# Minibinder mutations against a Brumimicrobium anti-sigma factor antagonist

Target, an anti-sigma factor antagonist from Brumimicrobium: MSFSTQLEIQSSICILFFSGTILTKEKVDETLAIVDHELENGQKKFIIDLKELKQINSSGLNLILRIFTHIRNKGGELFLINANKTVSELFKISKLNTVFNISADKQAAINQLNAPEA

Starting binder: NPSPEAEPGIDAVLQTLAERFVERYGSGLDPEEEIAAAHDMFRTVVREQGITEVEAARRFEAEVLQ

This is the structural model for those sequences.
Amino acid sequence: MSFSTQLEIQSSICILFFSGTILTKEKVDETLAIVDHELENGQKKFIIDLKELKQINSSGLNLILRIFTHIRNKGGELFLINANKTVSELFKISKLNTVFNISADKQAAINQLNAPEA
Amino acid sequence: NPSPEAEPGIDAVLQTLAERFVERYGSGLDPEEEIAAAHDMFRTVVREQGITEVEAARRFEAEVLQ
């Protein structure tokens, strides 16, 4: 199944639902444009929901990392949720687990996005 | 072929790392594209972690290529 991204906004949090496993340059550019558009509109709180990803390759890992840097560079925050064991292991192997904020589930990510900075 | 540099730069290390990452974990559908993406990914991780090129090469090679 080709890669796709669906955006939902819930209480000022942008939730990106990823699905599929194969990326094209057009889909990468499309996904980044969605994120950049929301950043230009002042959105600061993002979640990527990985529930529908069974596997991920280096193109998918790189896309998530690019999204992370675009959001951080605009002063926002990104959390990842619902990665399966295979995807989570690839985060560890690539060291992306030291870069990404990974939460157990949607509610945990929402709580952390809404928490006052210490 | 003459030796182009006295020591390899971070790009050469990242390219080797990317090739081995894709060899072990790639989908097999478009290896050249996957390698390019992995190279870019590892370069960004190095930048985000604020670590030296030497430290990055050592850390990733030890953990990715075991």

None of these binders was made or assayed, so all structures and binding effects are predictions.

## Trial 1: A38H and M41E

With A38H and M41E present, the binder's predicted hold loosened sharply against the starting design, which remained the template for further mutations. No reliable complex emerged. Binder M41 had rested against target L61, N62, S94 and L96, where a glutamate would probably bury a charge beside leucines. Histidine also added bulk where A38 had grazed target S58.

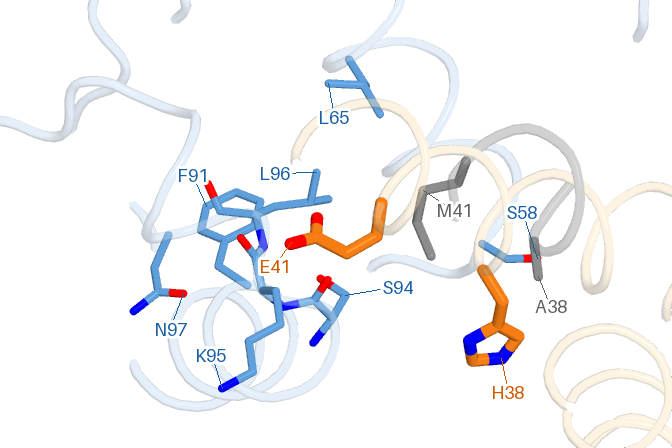
M41E and A38H overlaid on the earlier pose near target S58, S94 and L96, with old side chains gray, new ones orange and target residues blue. The close-ups each come from a single predicted structure, whose polar contacts are dashed; only those that persist from model to model count as bonds in the text.

## Trial 2: L29V and V45L

The L29V and V45L pair was predicted to enhance affinity and became the template. In the binder's second helix, V45 had touched target L96, while the longer leucine reached K95 and V99, plausibly filling that greasy patch better. The loop mutation L29V gave up a contact with target I22, though neither mutation was tried alone.

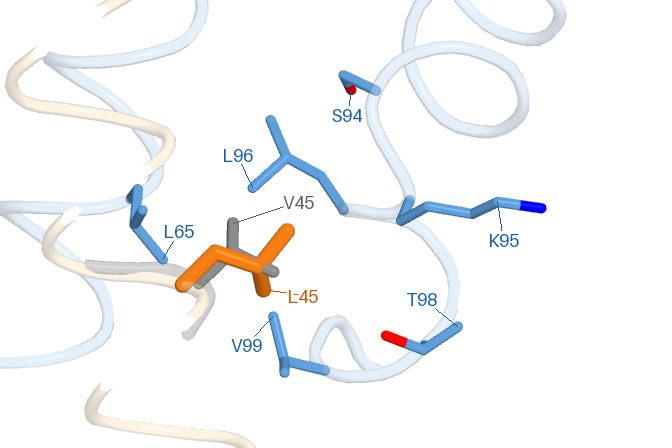
V45L beside target K95, L96 and V99.

## Trial 3: E34S and L45Q

Judged against the template, the E34S and L45Q variant's modelled hold was far looser, and its placement was uncertain. Binder E34 had lain against target N57, with a backbone hydrogen bond to S58. Serine may have been too short to keep that packing, and glutamine too polar for the surface by target V99.

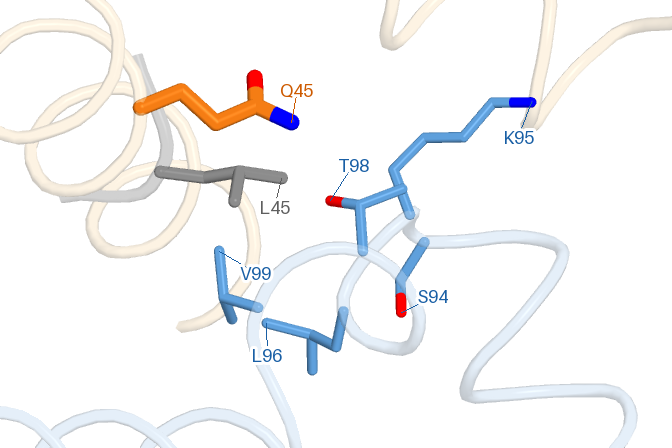
L45Q overlaid on the earlier pose near target K95 and V99.

## Trial 4: E48D and E63A

Once E48D and E63A were present, the predicted hold loosened, and both were dropped. The shorter D48 kept the salt bridge to target R72 but lost T69. In the binder's third helix, alanine gave up E63's salt bridge to target K95, and binder L45 also left that lysine. Reduced coverage of K95 may have contributed.

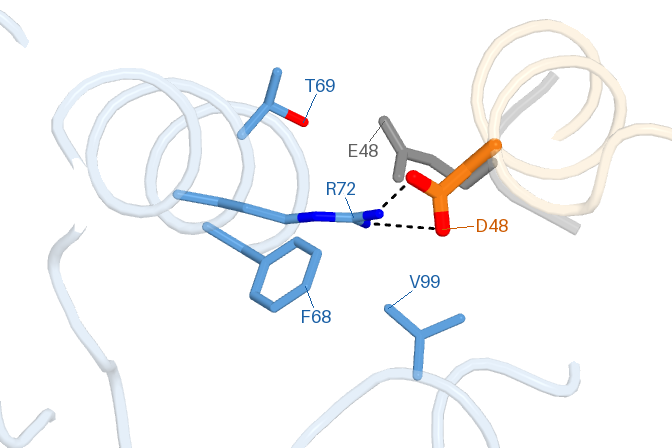
E48D near target T69 and R72.

## Trial 5: Y25H and E48L

Y25H with E48L was affinity-neutral in the prediction, so the template stood. In the binder's first helix, histidine met target L90 and I93 as tyrosine had. L48 exchanged the salt bridge to target R72 for contact with F68 and kept T69, suggesting that nonpolar packing could replace the charge pair.

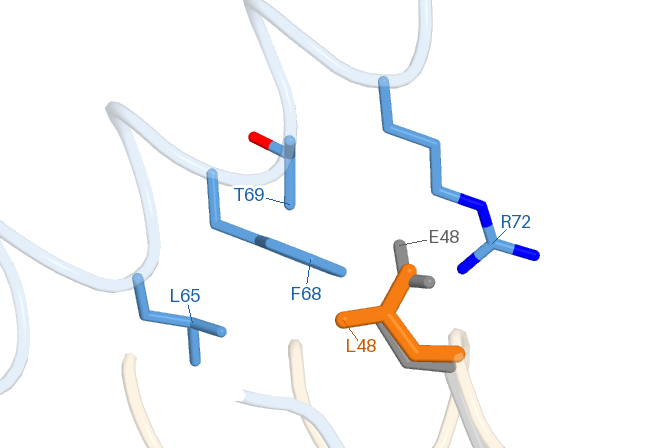
E48L near target F68, T69 and R72.

## Trial 6: L45V and E48L

Against the template, the L45V and E48L variant's computed hold was neither firmer nor looser, and it was set aside. Binder V45 touched target L96 instead of K95 and retained V99, while L48 only brushed its surroundings. New contacts from the binder's loop to target N57 and L23 may have offset the smaller side chain at 45.

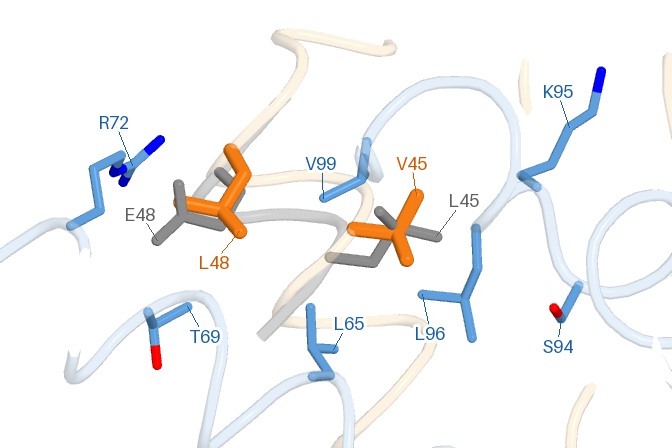
L45V and E48L near target R72, L96 and V99.

## Trial 7: L45A and Q49D

Given L45A and Q49D, the expected hold loosened greatly, and the binder could not be placed reliably. Alanine probably left a gap where L45 had met target K95 and V99. Binder Q49 had hydrogen-bonded to target T98 and touched V99, which a short, charged aspartate might not manage.

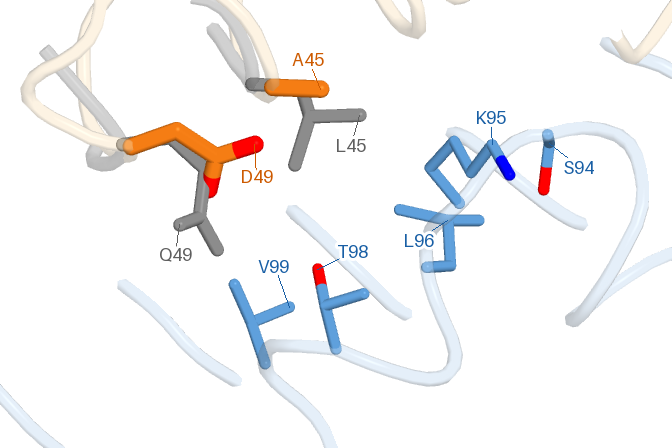
L45A and Q49D overlaid on the earlier pose near target K95, T98 and V99.

## Trial 8: P8A and Q49K

P8A with Q49K was predicted to be affinity-neutral and was not retained. Binder position 8, in the first helix, had no lasting target contact either way. K49 only skimmed target T98, so glutamine's hydrogen bond seemed dispensable here.

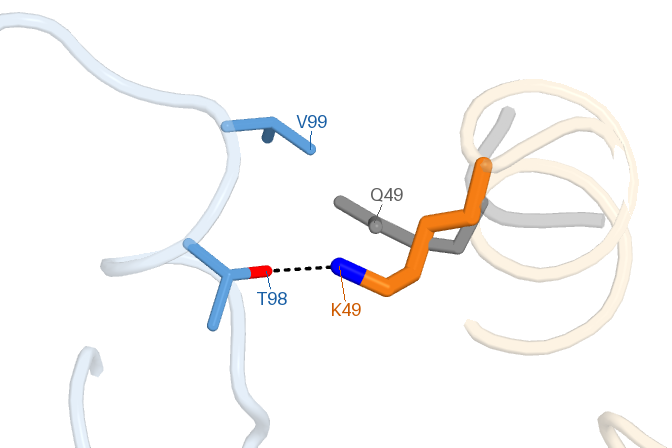
Q49K beside target T98 and V99.

## Trial 9: T44I and E48I

Compared with the template, the T44I and E48I variant's modelled hold was about equal, and neither mutation was kept. Binder I44 lay against target L65 just as threonine had. I48 traded target T69 and R72 for F68, again suggesting that a hydrocarbon side chain could substitute for the salt bridge.

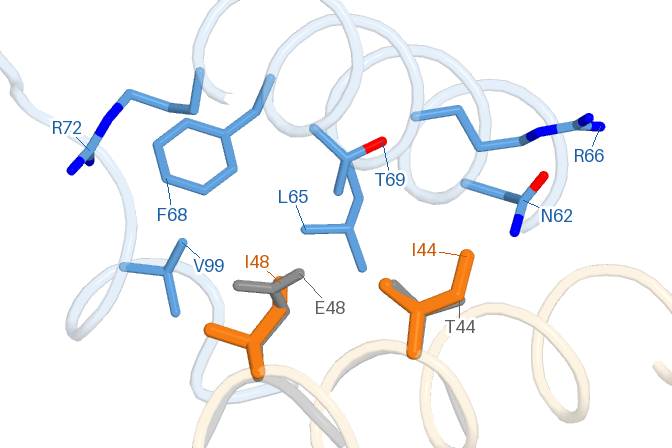
T44I and E48I near target L65, F68 and R72.

## Trial 10: E34D and L45I

With E34D and L45I in place, the predicted hold loosened severely, leaving no dependable binding mode. Both mutations looked conservative, but aspartate shortened the side chain beside target N57, and isoleucine changed the shape facing K95 and V99. Branching near the backbone was an unlikely sole cause, since valine had been tolerated at binder position 45, so E34D may have mattered.

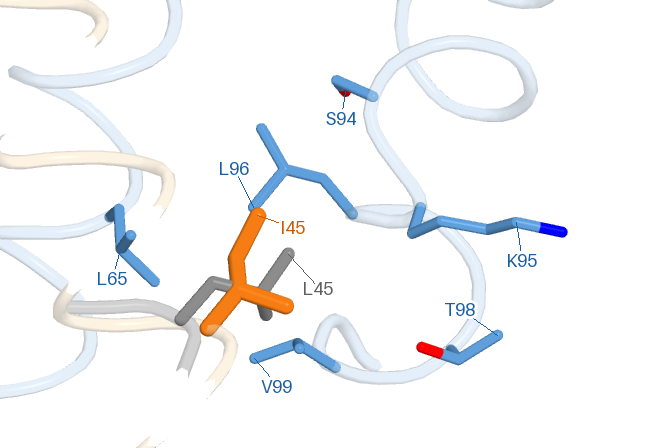
L45I beside target K95, L96 and V99.

## Trial 11: F21L and E33K

The F21L and E33K pair was computed to reduce affinity greatly, with no trustworthy complex. Binder F21, in the first helix, had covered target L61, I93 and S94, an area leucine might underfill. Binder E33 had lain loosely beside target K25, which a lysine could repel.

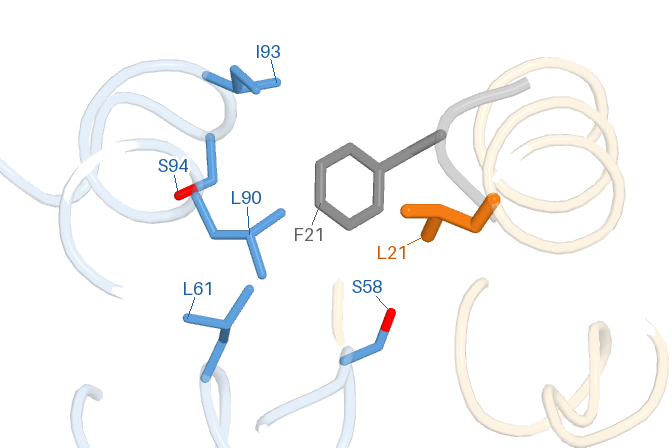
F21L overlaid on the earlier pose near target L61, I93 and S94.

## Trial 12: E5A and E53S

Judged against the template, the E5A and E53S variant's predicted hold was far firmer, and it became the new template. Neither binder position, in the first helix and a loop respectively, steadily touched the target before or after. The contacts did not explain the gain, and some were even lost, including binder E63's salt bridge to target K95. Reduced negative charge might have helped indirectly.

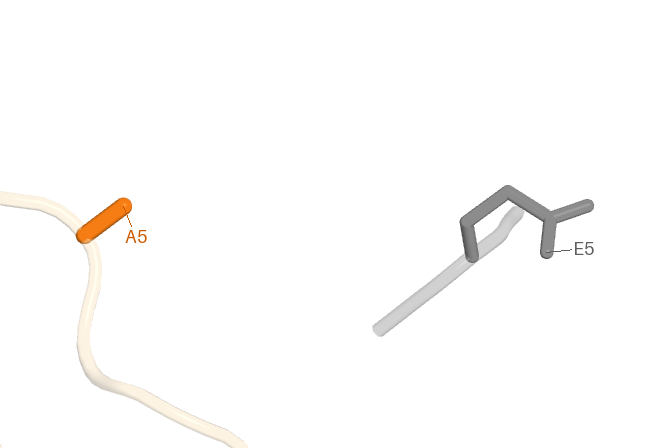
E5A with the old binder overlaid on the new pose, and no target residue close enough to draw.

## Trial 13: A37V and V64E

When A37V and V64E were present, the modelled hold loosened greatly, and both were discarded. Binder V37 added target S58 and N62 to alanine's contact with S59. In the third helix, E64 pressed closer to target I93, S94 and K95 and hydrogen-bonded to the S94 backbone. However, binder D40 lost its packing against target N62, and M41 lost both L96 and its backbone hydrogen bond to N62. The added bulk may have unseated the central helix.

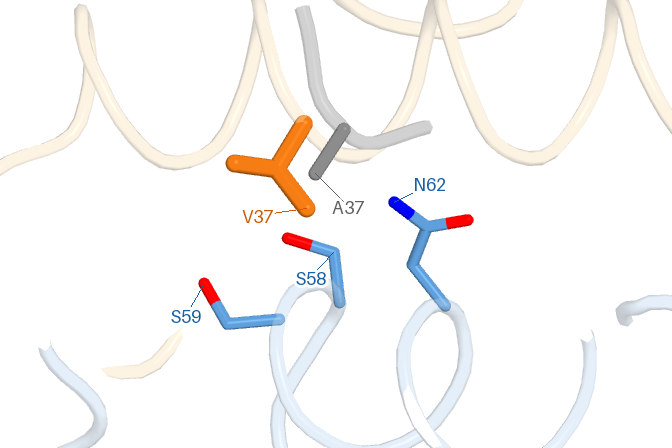
A37V against target S58, S59 and N62.

## Trial 14: A12P and Q49K

A12P with Q49K was predicted to reduce affinity, so the template stayed. K49 lost glutamine's hydrogen bond to target T98, but that had been tolerated in trial 8. The likelier cause was proline distorting the binder's first helix, although position 12 made no steady target contact. Binder L45 also lost target L96, and F60 lost K95.

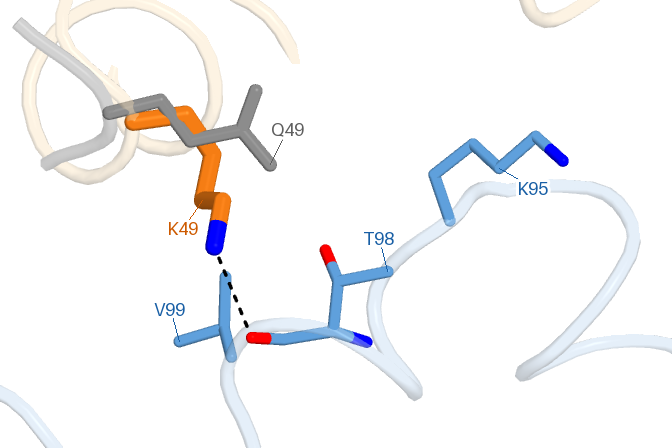
Q49K near target K95, T98 and V99.

## Trial 15: E48L and Q49K

Relative to the template, the E48L and Q49K variant's computed hold was firmer, and both mutations were carried forward. Binder L48 swapped the salt bridge to target R72 for contact with F68 and V99, while K49 this time kept the hydrogen bond to T98. Binder S27, V29 and E33 also gained contacts with target N57, L23 and T24, respectively. Neither mutation had produced a gain in earlier pairings, so the benefit may have depended on their combination or on the newer template.

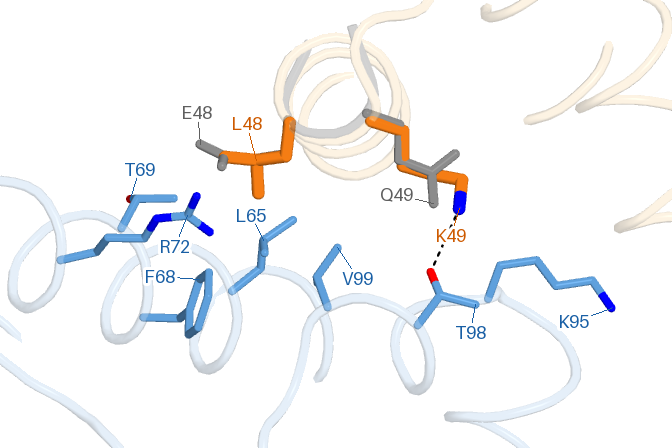
E48L and Q49K beside target F68, T98 and V99.

## Trial 16: Y25F and V29E

With Y25F and V29E present, the predicted hold stayed about level, and the template was unchanged. Binder F25 kept target L90 and I93, suggesting that tyrosine's hydroxyl was unnecessary. E29 lost target L23, and binder S27 and E33 lost contacts too, at little apparent cost.

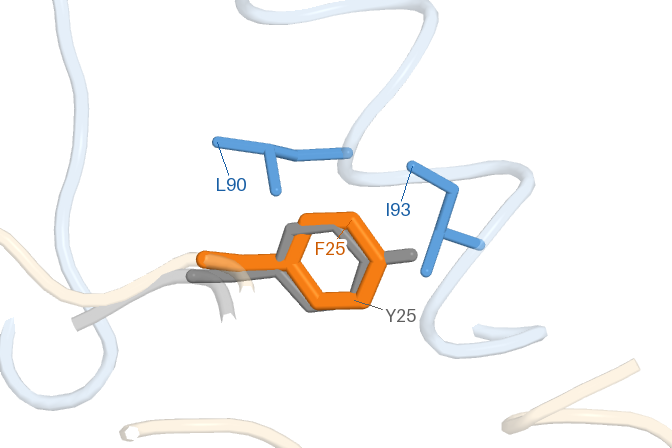
Y25F against target L90 and I93.

## The final design

The best design came from trial 15 and was predicted to bind far better than the start, with a confidently modelled interface. It carried E5A, L29V, V45L, E48L, Q49K and E53S.

Final binder: NPSPAAEPGIDAVLQTLAERFVERYGSGVDPEEEIAAAHDMFRTLVRLKGITSVEAARRFEAEVLQ

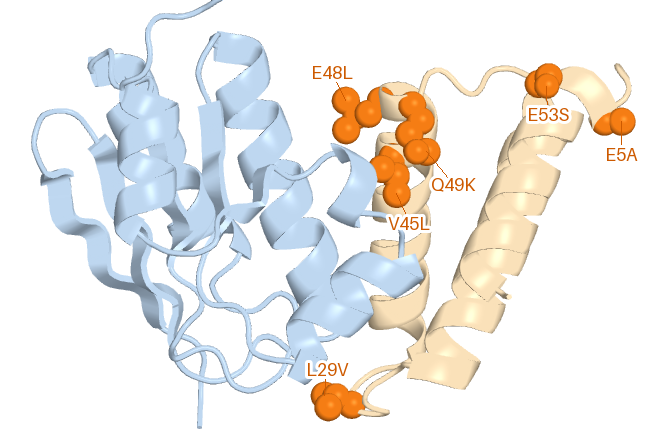
The final complex, with the target pale blue, the binder pale orange and side chains that differ from the start as orange spheres.

## What this target wants

Since mutations came in pairs, preferences at single positions remained inferences. The predictions favored a nonpolar face on the binder's second helix: M41 against target L61, L65 and L96, L45 against K95, L96 and V99, and, in the final setting, L48 against F68 and V99. From the first helix, they favored F21 over target L61 and I93, and a ring at 25 over L90 and I93.

Around that core, they favored keeping binder E34 by target N57 and S58, a small A37 by S58 and S59, D40 hydrogen-bonded to N62, and a long polar side chain at 49 near T98. Salt bridges to target R72 and K95 appeared optional, and removing the binder's distant glutamates at 5 and 53 brought the largest predicted gain.

The predictions argued against charge at binder position 41, alanine or glutamine at 45, shortening 21 or 34, lysine at 33, extra bulk at 37, 38 or 64, and proline at 12.